# Mutating a nanobody against a GIY-YIG domain-containing protein

The target is a GIY-YIG domain-containing protein from Candidatus Magasanikbacteria.

Target sequence: MSEKNILYILQSLSHKDKFYVGITNRENERIDEHNRGQTISTKKYRPWKVIYTEEFENKSESMKREKYLKSINGYKERLEIIEKNKTK

Starting nanobody, numbered sequentially along the chain: QVQLQESGGGLVQPGGSLRLSCTASESISSFLAVGWYRQISGKERELVARIHMDDSSTDYSDSVKGRFTITRDNTKNTVYLQMNSLKRGDTAVYYCNAYTTEGEFYVNIWGQGTQVTVSS

In silico complex, binder last:
């Protein structure tokens, strides 16, 4: 049984203009950590909603995808994903 | 905090023209993209036009292609929307939007909106 390797995008429900990209092998637990305030950088804009996920076969692929979406070369795709999936 | 200030909205007759301006409180070259969205009464906010700061490429919704033009002036920290051949269906609140980063976050920054009313 392989670990799930997930890229996710969060939208802040308290600041609907704020978005966060991360990766995890424990989607539900990771999102709960964000919403319980256990992640210092995201605590300020709780609560968070998952608006997008992608699954990968291994951690290396999820890390490459995260790096790409966070880069100048990938921002147009990140913007399109956010626009399609954001809560109004 | 980055702020976007819209101006240029108003009342205009069908077939008329308006130019909207969006001035940023910092250099627009530091953003990833700047654009205009509109909210027609009773509908969701929709993209109208967007310009990408890295290569100046533009996106337009099909409903405005050929009638609206987005441009930028980096020296004035301003993005413009020239709206020609206006129709009653263009009546909406128009919002400037910038897409950028703040620390670890990806951020949409919105102006307060400016009303455009096309009416005879």
């Amino acid at each position: 049984m392989s670990e799930k390797n997930i890229l996710y995008i969060l939208q802040s429900l308290s600041h609907k203009d704020k978005f966060y990209v991360g990766i995890t092998n424990r989607e539900n637990e990771r999102i709960d950590e964000h919403n319980r305030g256990q992640t210092i950088s995201t605590k300020k804009y709780r609560p968070w909603k998952v608006i997008y996920t992608e699954e990968f076969e291994n951690k290396s692929e999820s890390m490459k995808r995260e790096k790409y979406l966070k880069s100048i070369n990938g921002y147009k795709e990140r913007l399109e994903i956010i626009e399609k999936n954001k809560t109004k | 905090q980055v702020q976007l200030q819209e101006s240029g909205g108003g009342l205009v007759q069908p077939g008329g023209s308006l130019r909207l301006s969006c001035t940023a409180s910092e250099s627009i070259s530091s953003f990833l993209a700047v654009g205009w969205y509109r909210q027609i009464s009773g509908k969701e906010r929709e993209l109208v036009a967007r310009i990408h700061m890295d290569d100046s490429s533009t996106d337009y919704s099909d409903s405005v292609k050929g009638r609206f033009t987005i441009t930028r002036d980096n020296t004035k920290n301003t993005v413009y929307l020239q709206m020609n051949s206006l129709k009653r269906g263009d009546t909406a609140v128009y919002y400037c939007n910038a897409y950028t980063t703040e620390g670890e976050f990806y951020v949409n920054i919105w102006g307060q909106g400016t009303q455009v009313t096309v009416s005879s």

All structures and effects described here are computed predictions, not measurements.

1. Val107→Leu enlarges a CDR3 residue that only grazes target Asp17 and Lys18. Due to this mutation, the predicted interaction is undermined. Leucine does rest against Lys18, so the contacts do not explain the loss. The starting design remains the parent, the best design so far, from which each mutant is made.

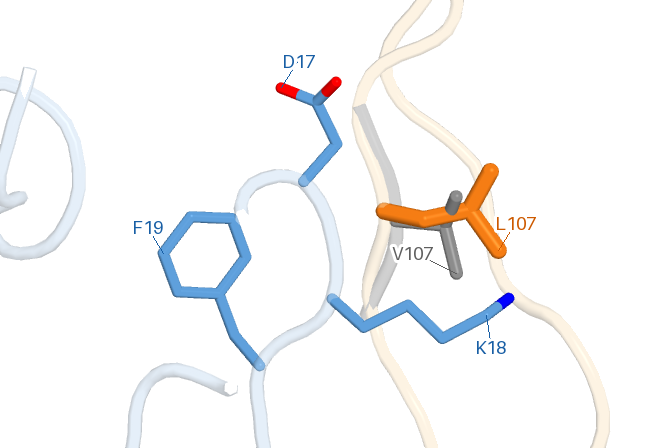
Val107→Leu, with the old side chain gray, the new one orange, and target Asp17, Lys18 and Phe19 blue. Dashes in these pictures mark polar contacts in a single prediction; some don't hold up in repeat predictions, and the text doesn't count them.

2. Leu32→Gln/Val107→Thr makes two residues polar, including a CDR1 leucine that lies against target Tyr75 and forms a backbone hydrogen bond to it. This mutant is predicted to bind more weakly than the parent. Gln32 trades Tyr75 for a hydrogen bond to target Arg78, Thr107 engages target Asp17 and Lys18, and binder Asp54 loses its salt bridge to target Lys76. Leaving Tyr75 may be costly, but either mutation could be responsible.

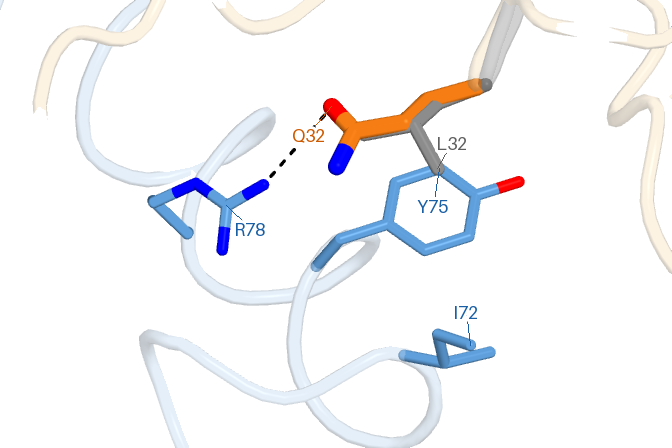
Leu32→Gln beside target Ile72, Tyr75 and Arg78.

3. Asn108→Arg changes a CDR3 residue whose backbone hydrogen-bonds to that of target Asp17. The mutation is expected to improve binding, and the mutant becomes the parent. Arginine keeps that bond, adds one to the backbone of target Lys16, lies along target Asp17, Phe19 and Lys86, and forms salt bridges with target Asp17 and Glu83. Its reach probably outweighs repulsion from Lys86.

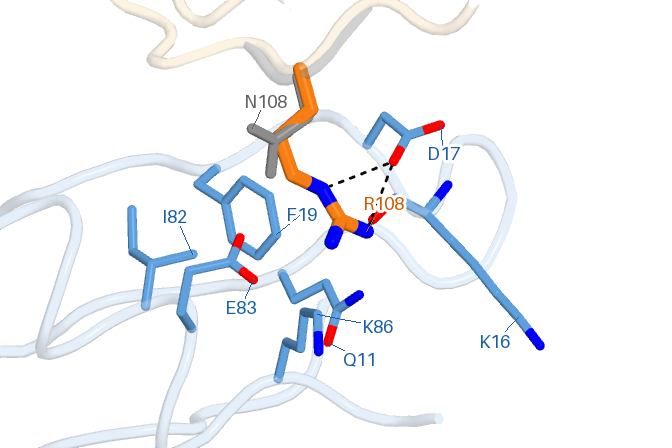
Asn108→Arg among target Lys16, Asp17, Phe19, Glu83 and Lys86.

4. Ala33→Leu/Asp55→Glu enlarges a CDR1 alanine that brushes target Leu79 and a CDR2 aspartate salt-bridged to target Lys76. Against the parent, the pair is predicted to make a much poorer binder. Leu33 meets Leu79, but Glu55 finds no stable partner, binder Arg50 leaves Leu79, and binder Tyr37 loses its hydrogen bond to target Glu83. Crowding and the broken salt bridge may both contribute.

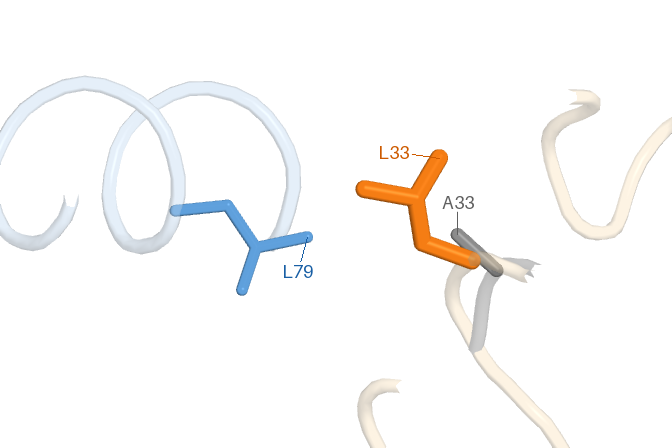
Ala33→Leu next to target Leu79.

5. Phe105→Asp replaces a CDR3 ring nestled among target Tyr20, Thr42, Tyr45 and Trp48. Due to this mutation, the modelled interaction is severely undermined. No reliable arrangement of the complex emerges, so new contacts cannot be assigned. A small, charged side chain probably cannot fill this largely aromatic pocket and is costly to remove from water.

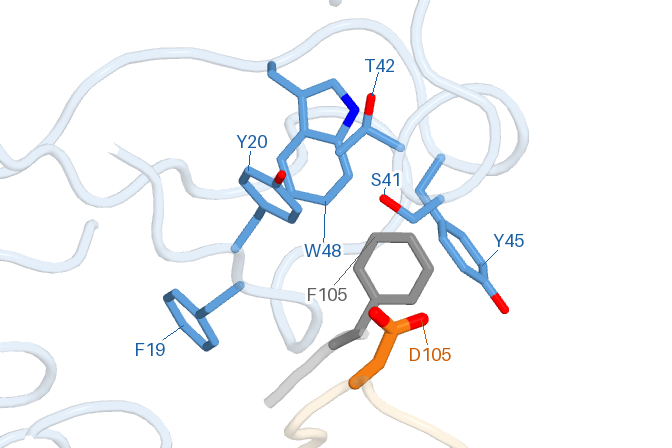
Phe105→Asp with target Tyr20, Thr42, Tyr45 and Trp48.

6. Ser57→Ala/Tyr99→Phe removes hydroxyls from a CDR2 serine just within reach of target Lys76 and a CDR3 tyrosine resting on target Leu79. The mutant is expected to show weaker binding than the parent. Ala57 still skims Lys76, while Phe99 touches Leu79 and also target Ile82. The contacts offer no clear explanation, and either hydroxyl could matter.

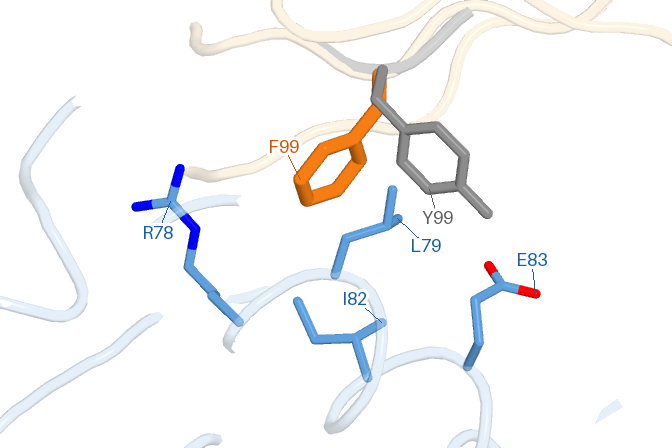
Tyr99→Phe facing target Arg78, Leu79, Ile82 and Glu83.

7. Arg108→Thr shortens the side chain that spans target Asp17, Phe19, Glu83 and Lys86. The mutation is expected to weaken binding greatly. Threonine retains only the backbone bond to Asp17, and the hydrogen bond from binder Trp110 to Asp17 disappears, as does the salt bridge from binder Asp54 to target Lys76. A short, β-branched residue apparently cannot cover this surface.

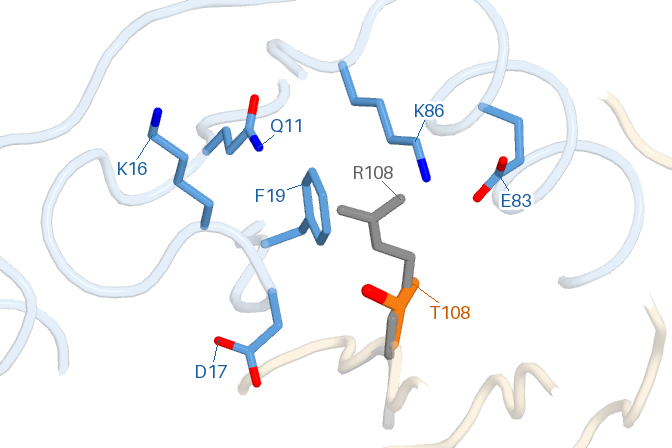
Arg108→Thr among target Asp17, Phe19, Glu83 and Lys86.

8. Tyr99→Asp puts a carboxylate in place of the ring on target Leu79. Against the parent, it is predicted to leave the nanobody a far poorer binder. Aspartate still touches Leu79, but binder Arg108 loses its salt bridge to target Asp17 and its contacts with target Lys16 and Lys86. Negative charge beside a leucine and near target Glu83 plausibly unsettles CDR3.

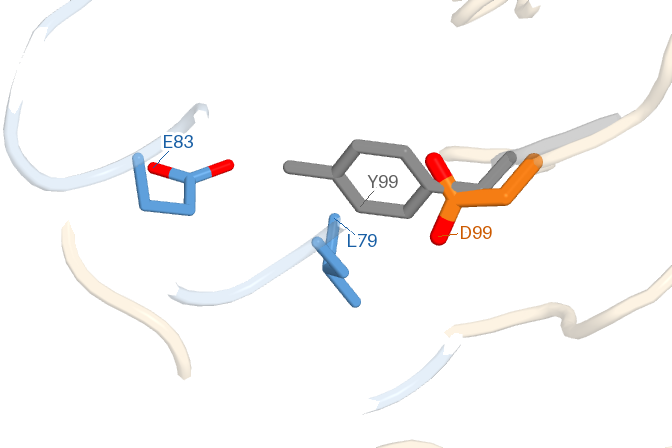
Tyr99→Asp beside target Leu79 and Glu83.

9. Tyr99→Met/Arg108→Ser replaces both the ring on target Leu79 and the arginine bridging target Asp17 and Glu83. Due to these mutations, the computed interaction is badly undermined. The nanobody cannot be placed on the target with confidence. Serine may lack reach, as threonine seems to, but its effect cannot be separated from the loss of the ring.

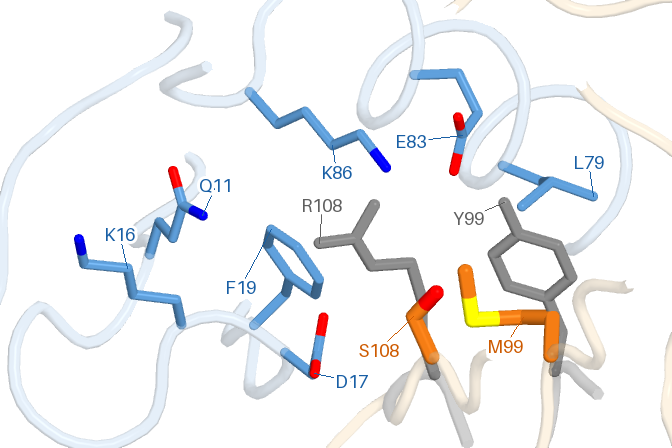
Tyr99→Met/Arg108→Ser with target Asp17, Phe19, Leu79, Glu83 and Lys86.

10. Phe31→Leu/His52→Phe alters a CDR1 residue with no lasting target contact and a CDR2 histidine that hydrogen-bonds to target Tyr75 and leans on target Lys76. The mutant is predicted to bind more strongly than the parent, which it replaces. Phe52 packs against both residues, and binder Tyr99 gains packing against target Arg78. A nonpolar ring may suit the tyrosine ring and lysine stem, although Leu31, still without a steady partner, could help indirectly.

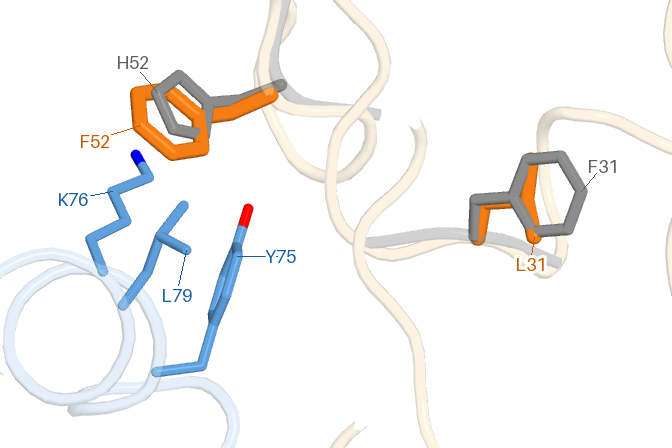
Phe31→Leu/His52→Phe with target Tyr75, Lys76 and Leu79.

11. Phe52→Met/Phe105→Ile removes two rings, one on target Tyr75 and Lys76, the other among target Tyr20, Thr42, Tyr45 and Trp48. The pair is expected to weaken binding sharply. Both replacements keep those neighbors, adding target Leu79 and Lys18 respectively, but binder Tyr99 leaves target Arg78 and binder Asp54 loses its salt bridge to Lys76. Flat rings may fit more closely than aliphatic chains, though which site matters more is unresolved.

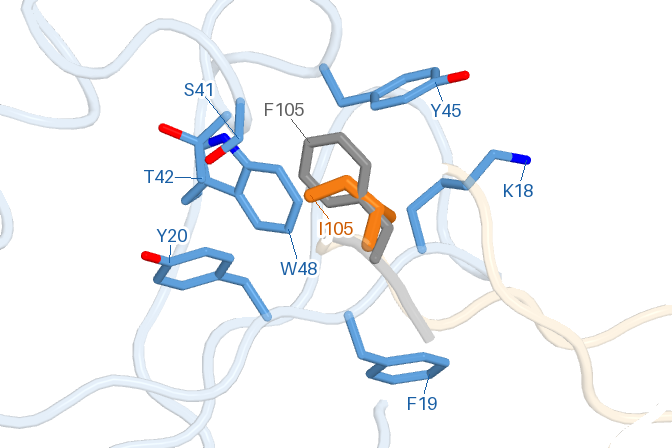
Phe105→Ile among target Lys18, Tyr20, Thr42, Tyr45 and Trp48.

12. Tyr106→Met changes a CDR3 residue that pairs its backbone with target Phe19 and packs against target Phe19, Val21 and Arg78. Against the parent, it is predicted to leave binding essentially unchanged, and it is not kept. Methionine preserves the backbone bond and lies on target Arg78, Leu79 and Ile82, while binder Tyr99 switches from Arg78 to target Glu83. One set of contacts seems to compensate for the other.

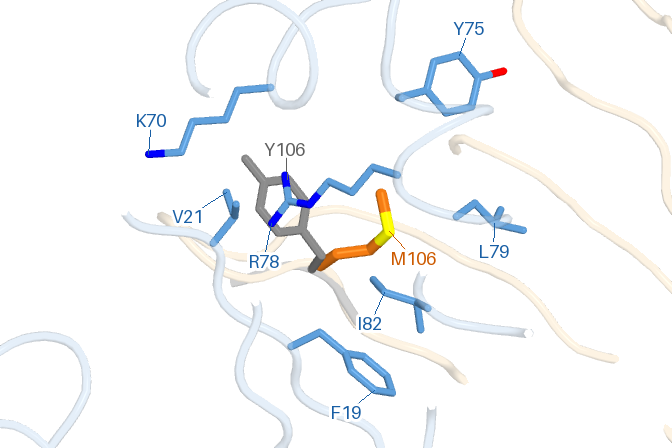
Tyr106→Met among target Phe19, Val21, Arg78, Leu79 and Ile82.

13. Tyr106→Asn swaps the same ring, on target Phe19, Val21 and Arg78, for a small amide. Due to this mutation, the predicted interaction is undermined. Asparagine keeps the backbone bond, hydrogen-bonds to Arg78 and touches target Ile82. Binder Tyr99 again switches to target Glu83, and binder Arg50 leaves target Leu79. The new hydrogen bond may not repay placing an amide in largely nonpolar surroundings.

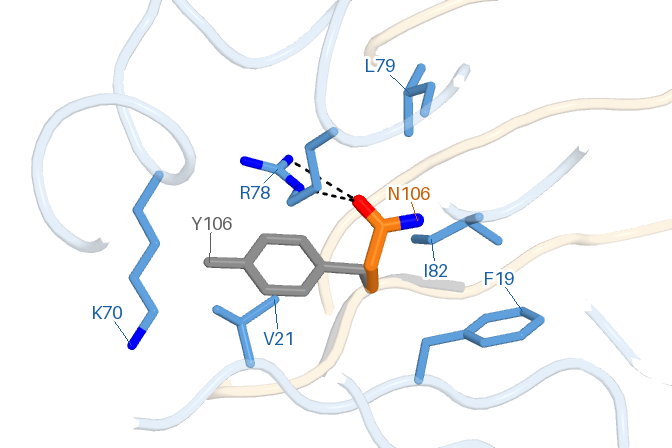
Tyr106→Asn among target Phe19, Val21, Arg78 and Ile82.

14. Tyr106→Ala/Arg108→Leu trims that ring to a methyl group and replaces the arginine that bridges target Asp17 and Glu83 beside target Lys86. The mutant is predicted to show stronger binding than the parent, and both mutations are carried forward. Both backbone bonds persist, Ala106 touches target Arg78, and Leu108 covers target Asp17, Phe19 and Lys86 without the salt bridges. Keeping this packing while removing repulsion from Lys86 may explain the gain, but neither mutation is tested alone.

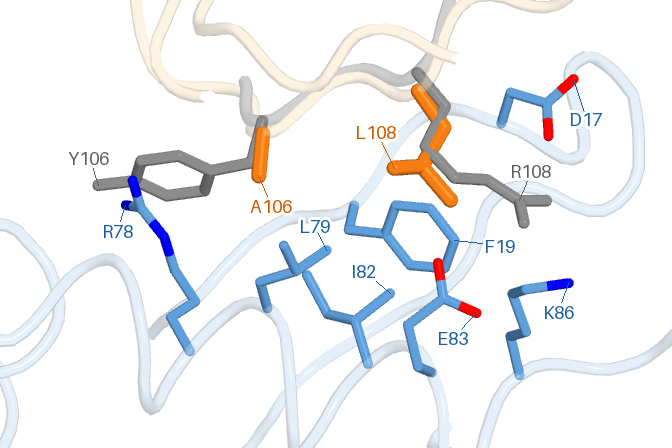
Tyr106→Ala/Arg108→Leu with target Asp17, Phe19, Arg78, Glu83 and Lys86.

15. Asp54→Ser neutralizes a CDR2 residue that now sits against target Ile72 and Tyr75 and hydrogen-bonds to the latter. The mutation is expected to leave binding about as it is, so the parent stays. Serine makes the same contacts, suggesting that a small polar group suffices here without a charge.

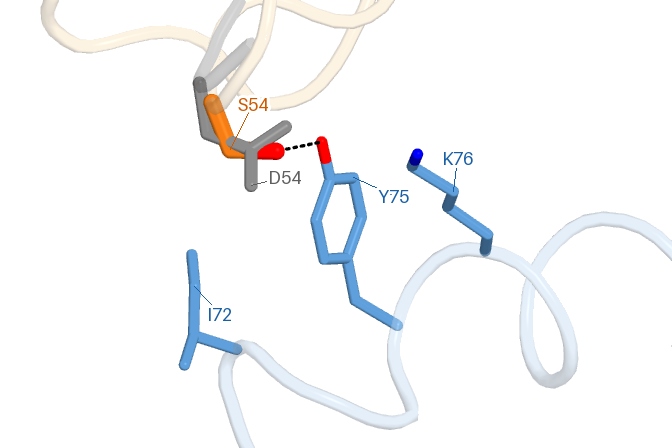
Asp54→Ser beside target Ile72, Tyr75 and Lys76.

16. Ala106→Lys/Leu108→Val lengthens the residue touching target Arg78 and shortens the one covering target Asp17, Phe19 and Lys86. Against the parent, the pair is predicted to give a much poorer binder. The modelled complex is too uncertain to reveal new contacts. Lysine may be repelled by Arg78, and valine may share threonine's limited reach.

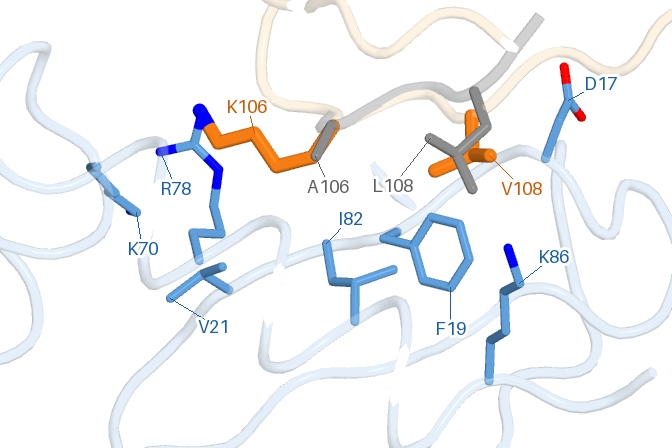
Ala106→Lys/Leu108→Val with target Asp17, Phe19, Lys70, Arg78 and Lys86.

The best design is mutant 14, which differs from the start by Phe31→Leu/His52→Phe/Tyr106→Ala/Asn108→Leu and is predicted to bind far better, with a confidently modelled interface.

Final sequence: QVQLQESGGGLVQPGGSLRLSCTASESISSLLAVGWYRQISGKERELVARIFMDDSSTDYSDSVKGRFTITRDNTKNTVYLQMNSLKRGDTAVYYCNAYTTEGEFAVLIWGQGTQVTVSS

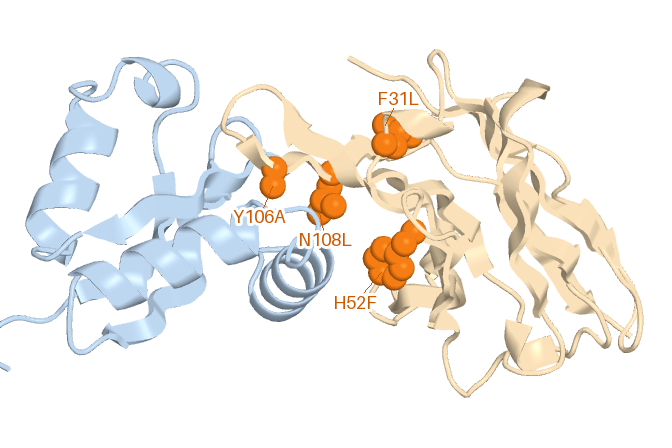
The whole final complex, with the target pale blue, the binder pale orange and side chains that differ from the start as orange spheres.

Against this target, the predictions favor a CDR3 whose backbone pairs with target Phe19 and Asp17 at binder positions 106 and 108, with Phe105 seated among target Tyr20, Thr42, Tyr45 and Trp48. Position 108 does best with a side chain that reaches across target Asp17, Phe19 and Lys86, as leucine and arginine do, and it need not be charged. Position 106 accepts tyrosine, methionine or, alongside Leu108, alanine. Binder Tyr99, on target Leu79, and Val107 are best retained.

Around target Tyr75 and Lys76, the favored binder has Leu32 and Phe52 for packing and Asp55 for a salt bridge, although the evidence for each comes from double mutants. Aspartate or serine serves at position 54.

The predictions disfavor aspartate at binder positions 99 and 105, asparagine at 106, leucine at 107 and threonine at 108. Less directly, they also argue against serine or valine at 108, lysine at 106, added bulk at 33, and replacing the rings at 52 and 105 together with aliphatic chains.